Editing a minibinder against an Immunity protein 63 domain

The target was an Immunity protein 63 domain-containing protein from Mycobacteriales.

Target sequence: MGEDVFDAALRAAIDDVAARLGATPDDVPTLGFSRDDGSAACWHAADGWHVGTRERGAVLDDRHTTDRDVFTSWVAASIAERVAARHHSPEDDDYRRAAWREQYRLLAGLNHQWAETWLADTRATLIESGATQSTLDKLPHSAS

Starting minibinder: PSKTQEEFRKVLRETLKARERLDEENKEKVLKQLQKLYKIYKHADKEILEILVKILEKILEEVKKQ

Computed backbone of the complex, before any changes:
């Protein structure tokens, strides 16, 4: 039987992350672009493993790495984001603070360095995108 | 998802569809605009999201004129 581009060890690591986070199948990025609902997808290309988002065949968000631990951390962050989002009402005024706090806690429970990297990367992206100080203040504090 | 989050995704999908008829240069130009909005969308609160929907509707309008 033909093998997927993701080896068994990597698939097992992703399955373990999903189980530890209490994720449903819809929380886990797909292999390829099988869903047309704006959810995250993963794929492998010549330049490494990718995590991104597609809508109607267009890639809206994409980053890649050749480092297996970094890739697994990105998948874990994507799963944690979806799990946290289900636990909070997007209609609440303080939704972003609550969701980000839970996402950080979920990641830290898996791997403290993954949580710290996610926090640093998210802060950097927000600053680059021109986010207000009010938005930045909603990010959780490092537990270091 | 909020009503405004669903509205953003609906208009985004309409814009991507309308974009399909453009030549390759203009397809890429529109995609770059959408990617910039999407980056902000991922972290937007309700107030910012409402602004993003208005910007996206203007982009859709411009694409349809081509």
């Amino acid at each position: 039987m033909g093998e997927d581009v993701f080896d068994a060890a990597l698939r097992a690591a992703i399955d373990d992350v999903a189980a530890r986070l209490g994720a449903t199948p819809d929380d886990v990025p797909t292999l390829g672009f099988s869903r047309d609902d704006g959810s995250a997808a993963c794929w492998h290309a010549a330049d490494g493993w990718h995590v991104g988002t597609r809508e109607r065949g267009a890639v809206l968000d994409d980053r890649h790495t050749t480092d297996r631990d970094v890739f697994t951390s990105w998948v874990a962050a994507s799963i944690a984001e979806r799990v946290a989002a289900r636990h909070h009402s997007p209609e609440d005024d303080d939704y972003r603070r609550a969701a980000w706090r839970e996402q950080y806690r979920l990641l830290a429970g898996l791997n403290h360095q993954w949580a710290e990297t996610w926090l640093a990367d998210t802060r950097a992206t927000l600053i680059e995108s021109g986010a207000t100080q009010s938005t930045l203040d909603k990010l959780p504090h490092s537990a270091s | 998802p909020s009503k405004t989050q669903e509205e953003f995704r609906k208009v985004l999908r309409e814009t991507l569809k309308a974009r399909e008829r453009l030549d390759e240069e203009n397809k890429e130009k529109v995609l770059k605009q959408l990617q910039k909005l999407y980056k902000i969308y991922k972290h937007a609160d309700k107030e910012i999201l409402e602004i993003l929907v208005k910007i996206l509707e203007k982009i859709l309008e411009e694409v349809k004129k081509q």

The structures and binding effects described here, however plausible, were computed rather than measured.

The first candidate carried P1M, which yielded a binder predicted to be equivalent to the starting design. The binder's terminal proline had only grazed target P90, and methionine found no lasting contact, so little was at stake. The starting design remained the reference, the best design so far and the basis for the next edits.

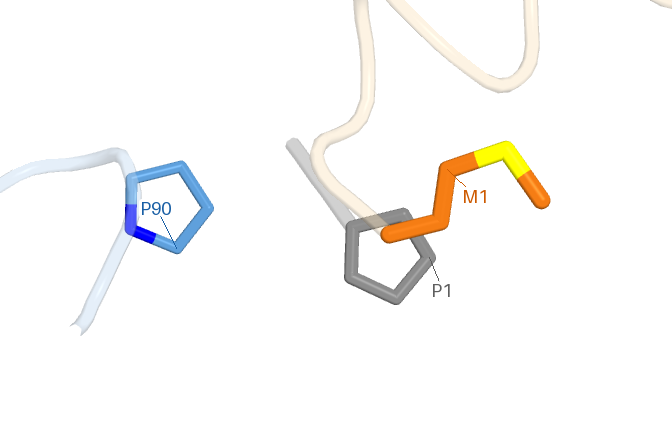
P1M near target P90, with the old side chain in gray, the new one in orange and target residues in blue. Dashes in these pictures mark polar contacts in a single prediction; the description keeps to bonds found in a majority of the models.

Modeling suggested that R9S, R13Y and A44Q together loosened binding greatly. In the binder's first helix, R9 and R13 had both formed salt bridges with target E55, while its loop residue A44 made a backbone hydrogen bond to target R96. The candidate could not be placed reliably on the target, so its contacts were unknown. Removing positive charge opposite an acidic patch was one plausible cause.

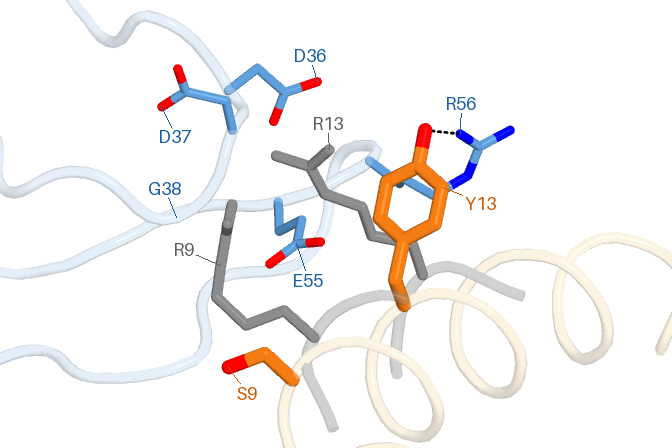
R13Y and R9S beside target D36, D37, G38, E55 and R56.

Versus the reference, a candidate with R13F and K39R was predicted to bind far worse. Phenylalanine lay against target E55 and R56 but could not reproduce arginine's salt bridge to the former or its hydrogen bond to the target's D36 backbone. Binder L16, K17 and E20 also lost hold of target R56. Position 39 went from a faint contact to nothing steady, so R13F seemed the likelier cause, though it was not tested alone.

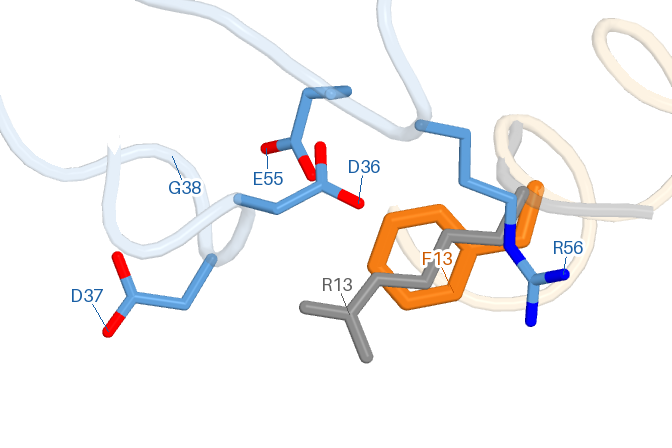
R13F with target D36, E55 and R56.

According to the prediction, P1V with E20F made the binder worse at holding the target. Binder E20 had formed a salt bridge with target R56, whereas the uncharged phenylalanine found no stable partner, and binder K17 slipped off that arginine too. Valine at position 1 made no lasting contact, much like the harmless methionine earlier, which pointed toward the lost charge pair as the explanation.

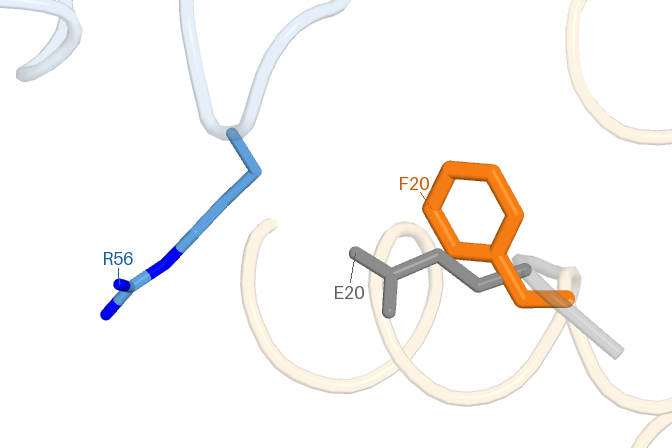
E20F and target R56.

H43Q, applied to the reference, yielded a binder predicted to be tighter. At the end of the binder's second helix, histidine had rested against target W100 and L126. Glutamine formed a hydrogen bond with that tryptophan, and neighboring binder K42 gained a backbone hydrogen bond to target R96. A flexible amide can accept a bond from a tryptophan's ring NH, which may be why it suited this spot. This candidate became the reference.

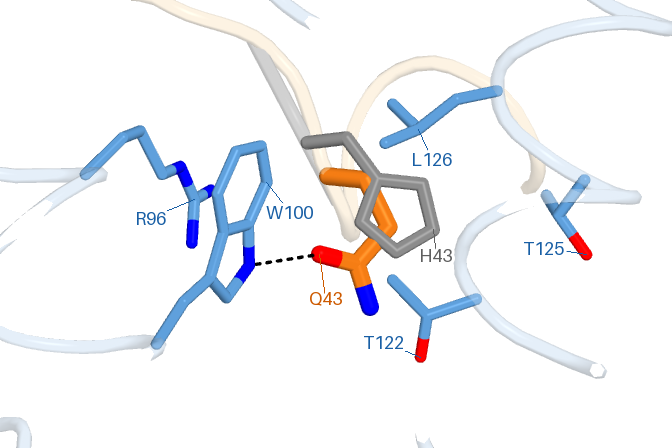
H43Q among target R96, W100, T122, T125 and L126.

The model suggested that combining L16N, E20Q and A44W loosened binding sharply. Binder L16 had nestled against target E55, R56 and A58, with binder E20 supplying the salt bridge nearby. No trustworthy arrangement emerged for the candidate. Making the leucine polar, neutralizing the glutamate and putting a bulky ring in the loop by target R96 could each have contributed.

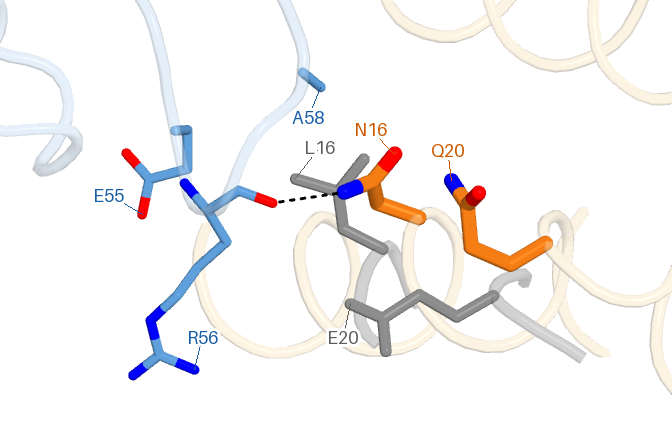
L16N and E20Q beside target E55, R56 and A58.

Versus the reference, R9M with Y38W was predicted to bind better. In the binder's second helix, tryptophan kept tyrosine's contacts with target T53, L60 and D61 and also reached target G38. Methionine at position 9 still touched target E55, but gave up the salt bridge and a hydrogen bond to the target's D37 backbone. Broader coverage by the larger ring was an appealing explanation, although neither edit was isolated. Both were carried forward.

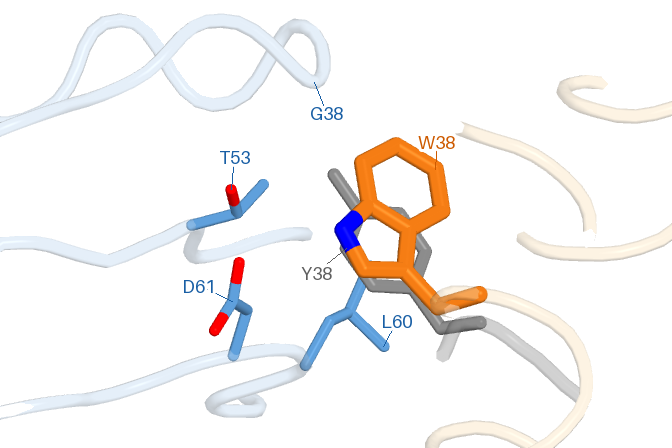
Y38W with target G38, T53, L60 and D61.

According to the prediction, A44M made the binder much worse at holding the target. The loop residue kept its own backbone hydrogen bond to target R96, but binder K42 lost its bond to the same arginine. A renewed contact between binder L16 and target R56 did not make up for the change. The longer side chain may have shifted a closely fitted turn that alanine left undisturbed.

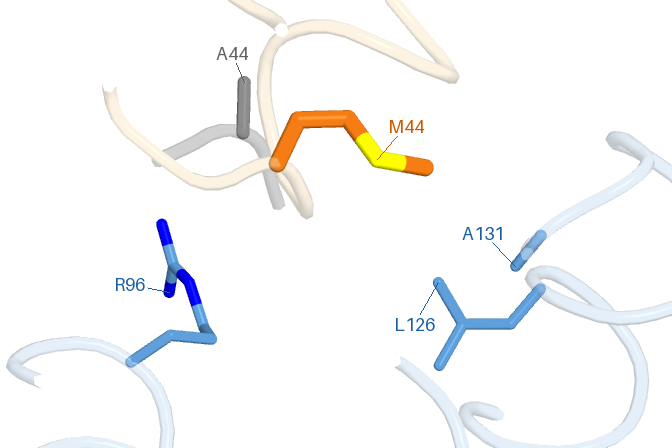
A44M near target R96, L126 and A131.

L12Y, R13N and L16I, applied together to the first helix, yielded a far looser binder in the prediction. Binder L12 had only brushed the target, but R13 had supplied a salt bridge to target E55, and L16 had sat against target E55 and A58. The new binding geometry was too uncertain to read. Asparagine's lack of charge was a reasonable suspect, as was the altered shape of its neighbors.

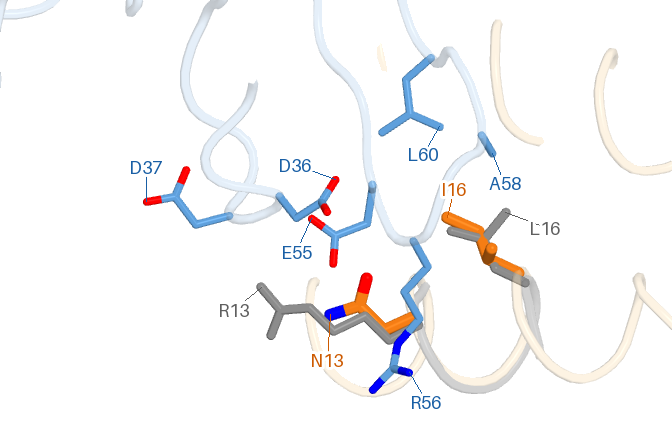
R13N and L16I, with the candidate laid onto the earlier design's pose, near target E55, R56, A58 and L60.

The modeled complex suggested that W38Y with I40Y loosened binding considerably. Returning to tyrosine gave up the contact with target G38, while position 40, also in the second helix, extended its reach from target S129 to E128. Binder K42 and Q43 lost their backbone hydrogen bonds to target R96, and binder K46 lost its salt bridge with target E91. Either the smaller ring at 38 or the added bulk at 40 could have unsettled this region.

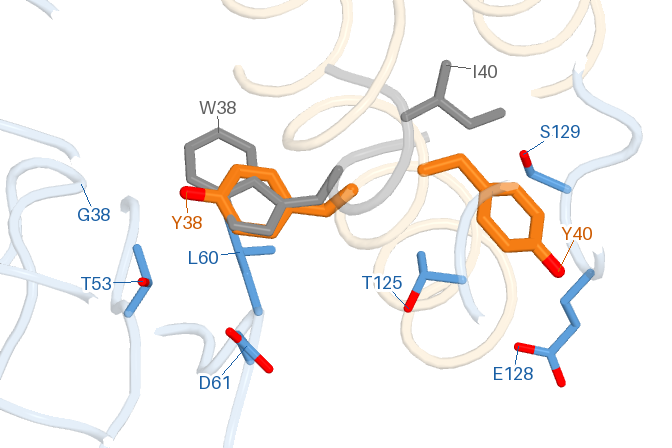
W38Y and I40Y with target G38, T53, L60, D61, E128 and S129.

Versus the reference, L12R was expected to bind about equally well. Where leucine had made only glancing contact, arginine formed a salt bridge with target E55 and leaned on target L60. Binder E20 also regained its salt bridge with target R56, but binder Q43 lost its hydrogen bond to target W100. The gains and losses may have canceled, and the edit was not kept.

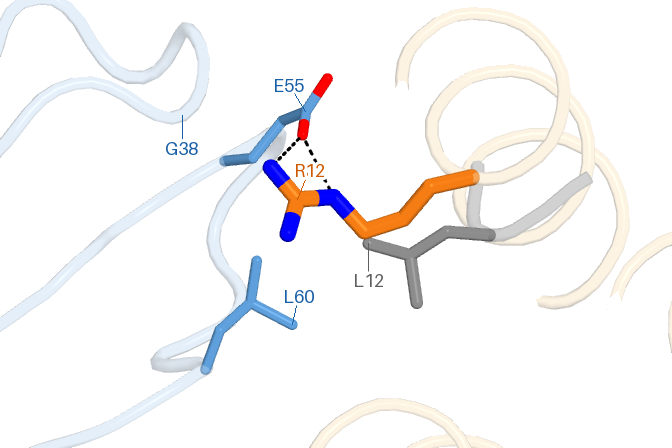
L12R beside target G38, E55 and L60.

According to the prediction, P1M, R19W and I48T made the binder better at holding the target. In the first helix, R19 had hardly reached target A58, whereas tryptophan settled against it. Binder L16, K17 and E20 re-engaged target R56, and binder R13 no longer sat close to that like charge. Positions 1 and 48 had no stable target contact before or after, making R19W the most plausible contributor, though an indirect effect of the others remained possible. All three edits entered the reference.

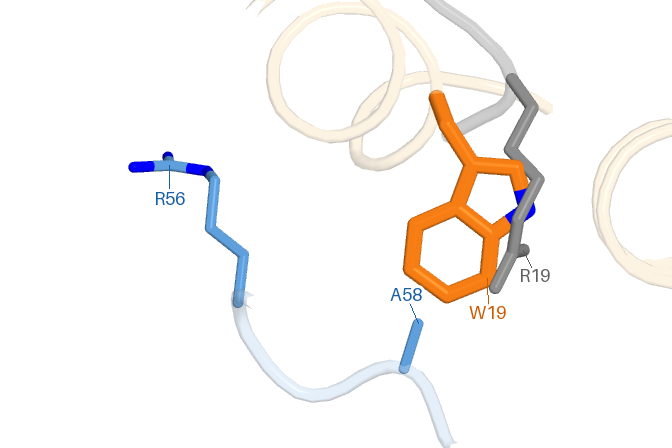
R19W near target R56 and A58.

D23P, applied to this new reference, yielded a binder of equivalent predicted strength. Neither residue engaged the target from the loop between the first two helices. Binder A44 picked up a backbone hydrogen bond to target Y95, with no evident benefit, and the reference stayed as it was.

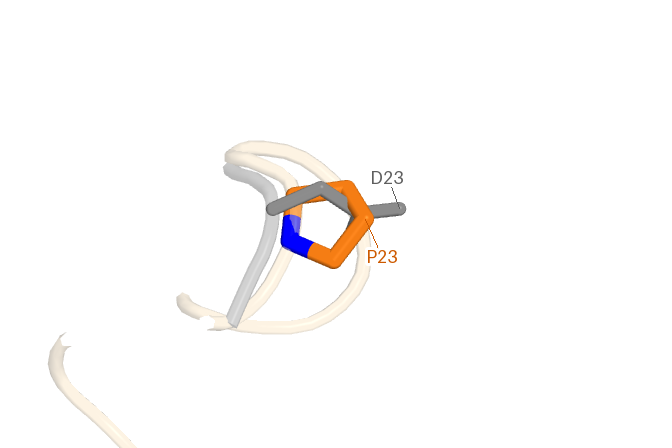
D23P, with no target residue close enough to draw.

The modeled complex suggested that Q66M did not appreciably change binding. The binder's last residue stayed off the target as either glutamine or methionine. A hydrogen bond appeared between binder R13 and the target's D36 backbone, but the edit was not retained.

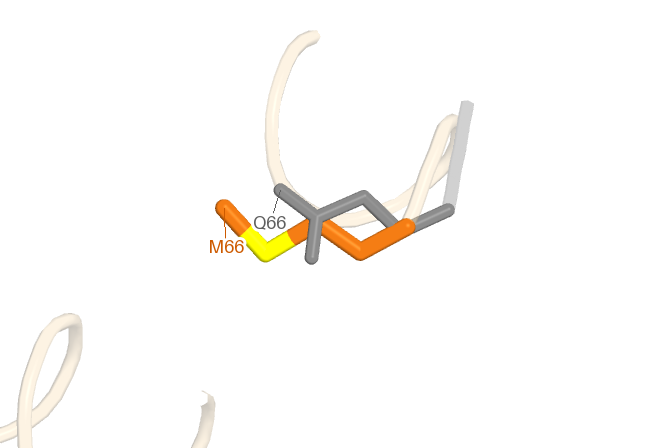
Q66M, with no target residue within drawing distance.

Versus the reference, a candidate with T4S, N26D and K58I was computed to bind about as well. Binder T4 had skimmed target E91, and the smaller serine made no persistent contact. Positions 26 and 58, in the second and third helices, were outside the interface throughout. None of these edits was kept.

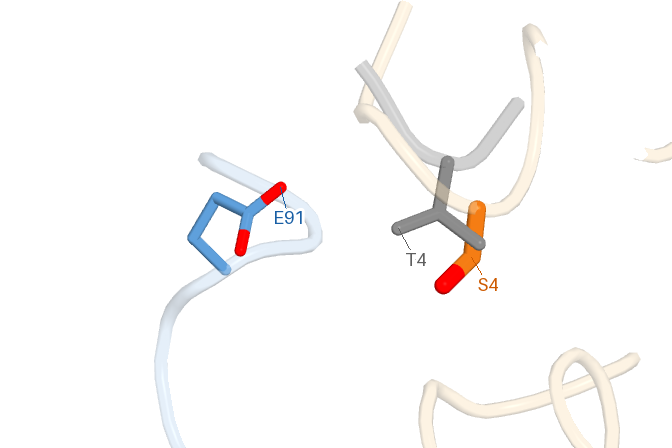
T4S and target E91.

According to the prediction, T4S with V63A and K64E made the binder no better or worse at holding the target. The light touch on target E91 disappeared again. Shrinking one side chain and reversing a charge late in the third helix involved no target contacts, and the reference was unchanged.

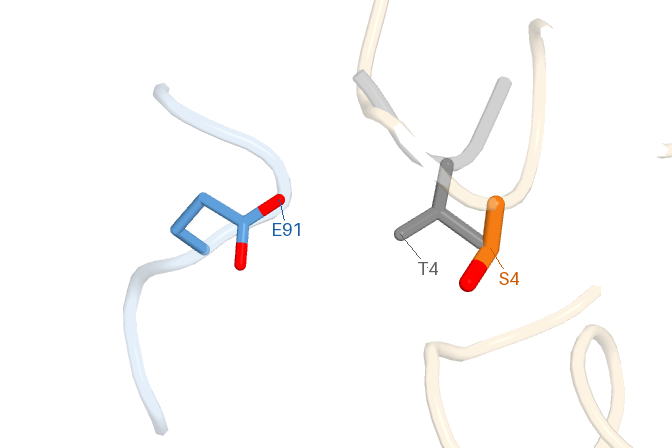
T4S shown with target E91.

T4S, applied alone, yielded a binder predicted to match the reference and was also set aside. Losing threonine's marginal contact with target E91 apparently cost little, consistent with both combinations that had included this edit.

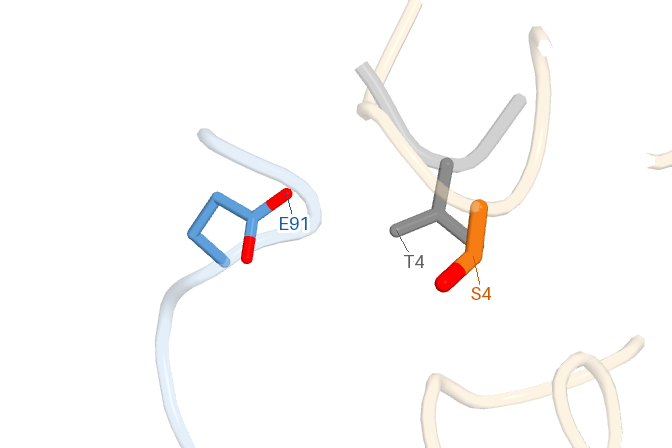
The T4S edit near target E91.

The modeled complex suggested that N26D alone left binding essentially unchanged. Neither asparagine nor aspartate held on to the target, so the added negative charge presumably had little to act on there. It was not carried forward.

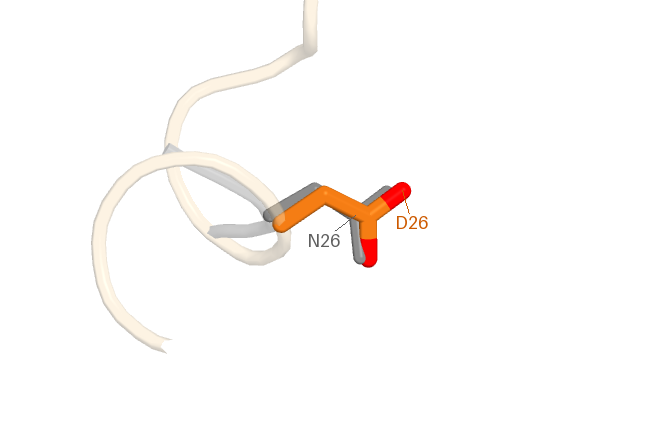
N26D, with no target residue near enough to show.

Versus the reference, E20W, W38N and Q43E together were predicted to bind far worse. Tryptophan at 20 bonded to the backbone of target R56 and touched target G57, but the salt bridge was gone. Asparagine at 38 retained only target L60 from the patch the large ring had covered. Glutamate at 43 preserved glutamine's hydrogen bonds while bringing a negative charge close to target E81. Lost attraction, reduced packing and new repulsion could all have played a part.

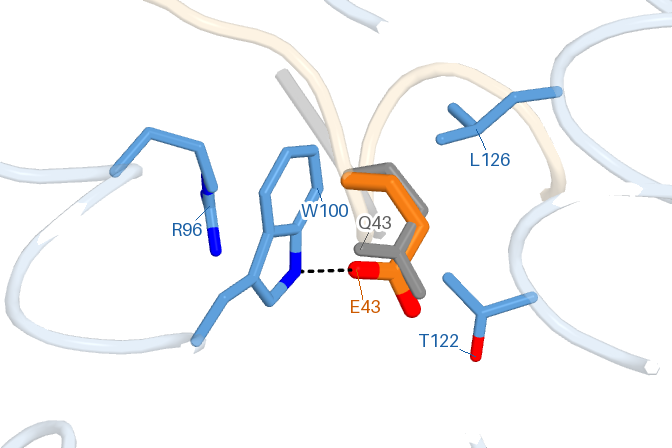
Q43E among target R96, W100, T122 and L126.

The best design overall carried P1M, R9M, R19W, Y38W, H43Q and I48T. It was predicted to bind far better than the starting design, with a confidently modeled interface.

Final sequence: MSKTQEEFMKVLRETLKAWERLDEENKEKVLKQLQKLWKIYKQADKETLEILVKILEKILEEVKKQ

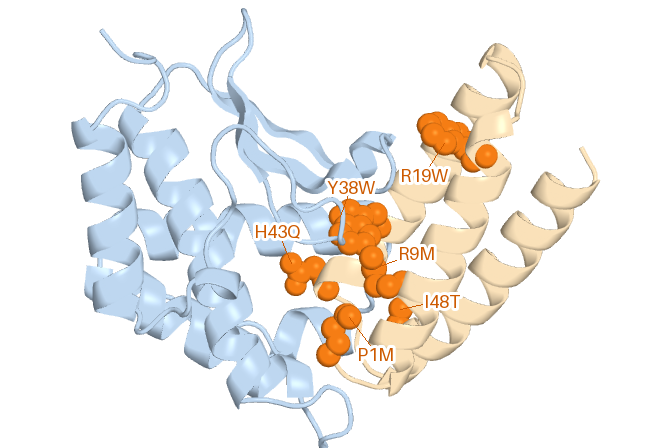
The whole final complex, with the target in pale blue, the binder in pale orange and side chains that differ from the start as orange spheres.

The predictions favored a binder that met this target with its first two helices and the turn beyond them. On the first helix, that meant arginine at 13 for target E55, glutamate at 20 for target R56, and nonpolar packing from L16 and W19 against target A58. On the second, the preferred design had Q35 bonding to the target's V59 backbone and a broad aromatic ring at 38 over target G38, T53, L60 and D61. Binder K39 and K46 added salt bridges to target E128 and E91, respectively.

The clearest preferences, each supported by a single edit, were for a neutral glutamine at 43 to bond with target W100 and a small alanine at 44, where the binder's backbone met target R96. The predictions argued against bulk at 44 and, less directly because those edits came in groups, against removing the charge at 13 or 20, shrinking the ring at 38, or placing an acid near target E81. Edits confined to the chain ends or to positions away from the interface made little predicted difference.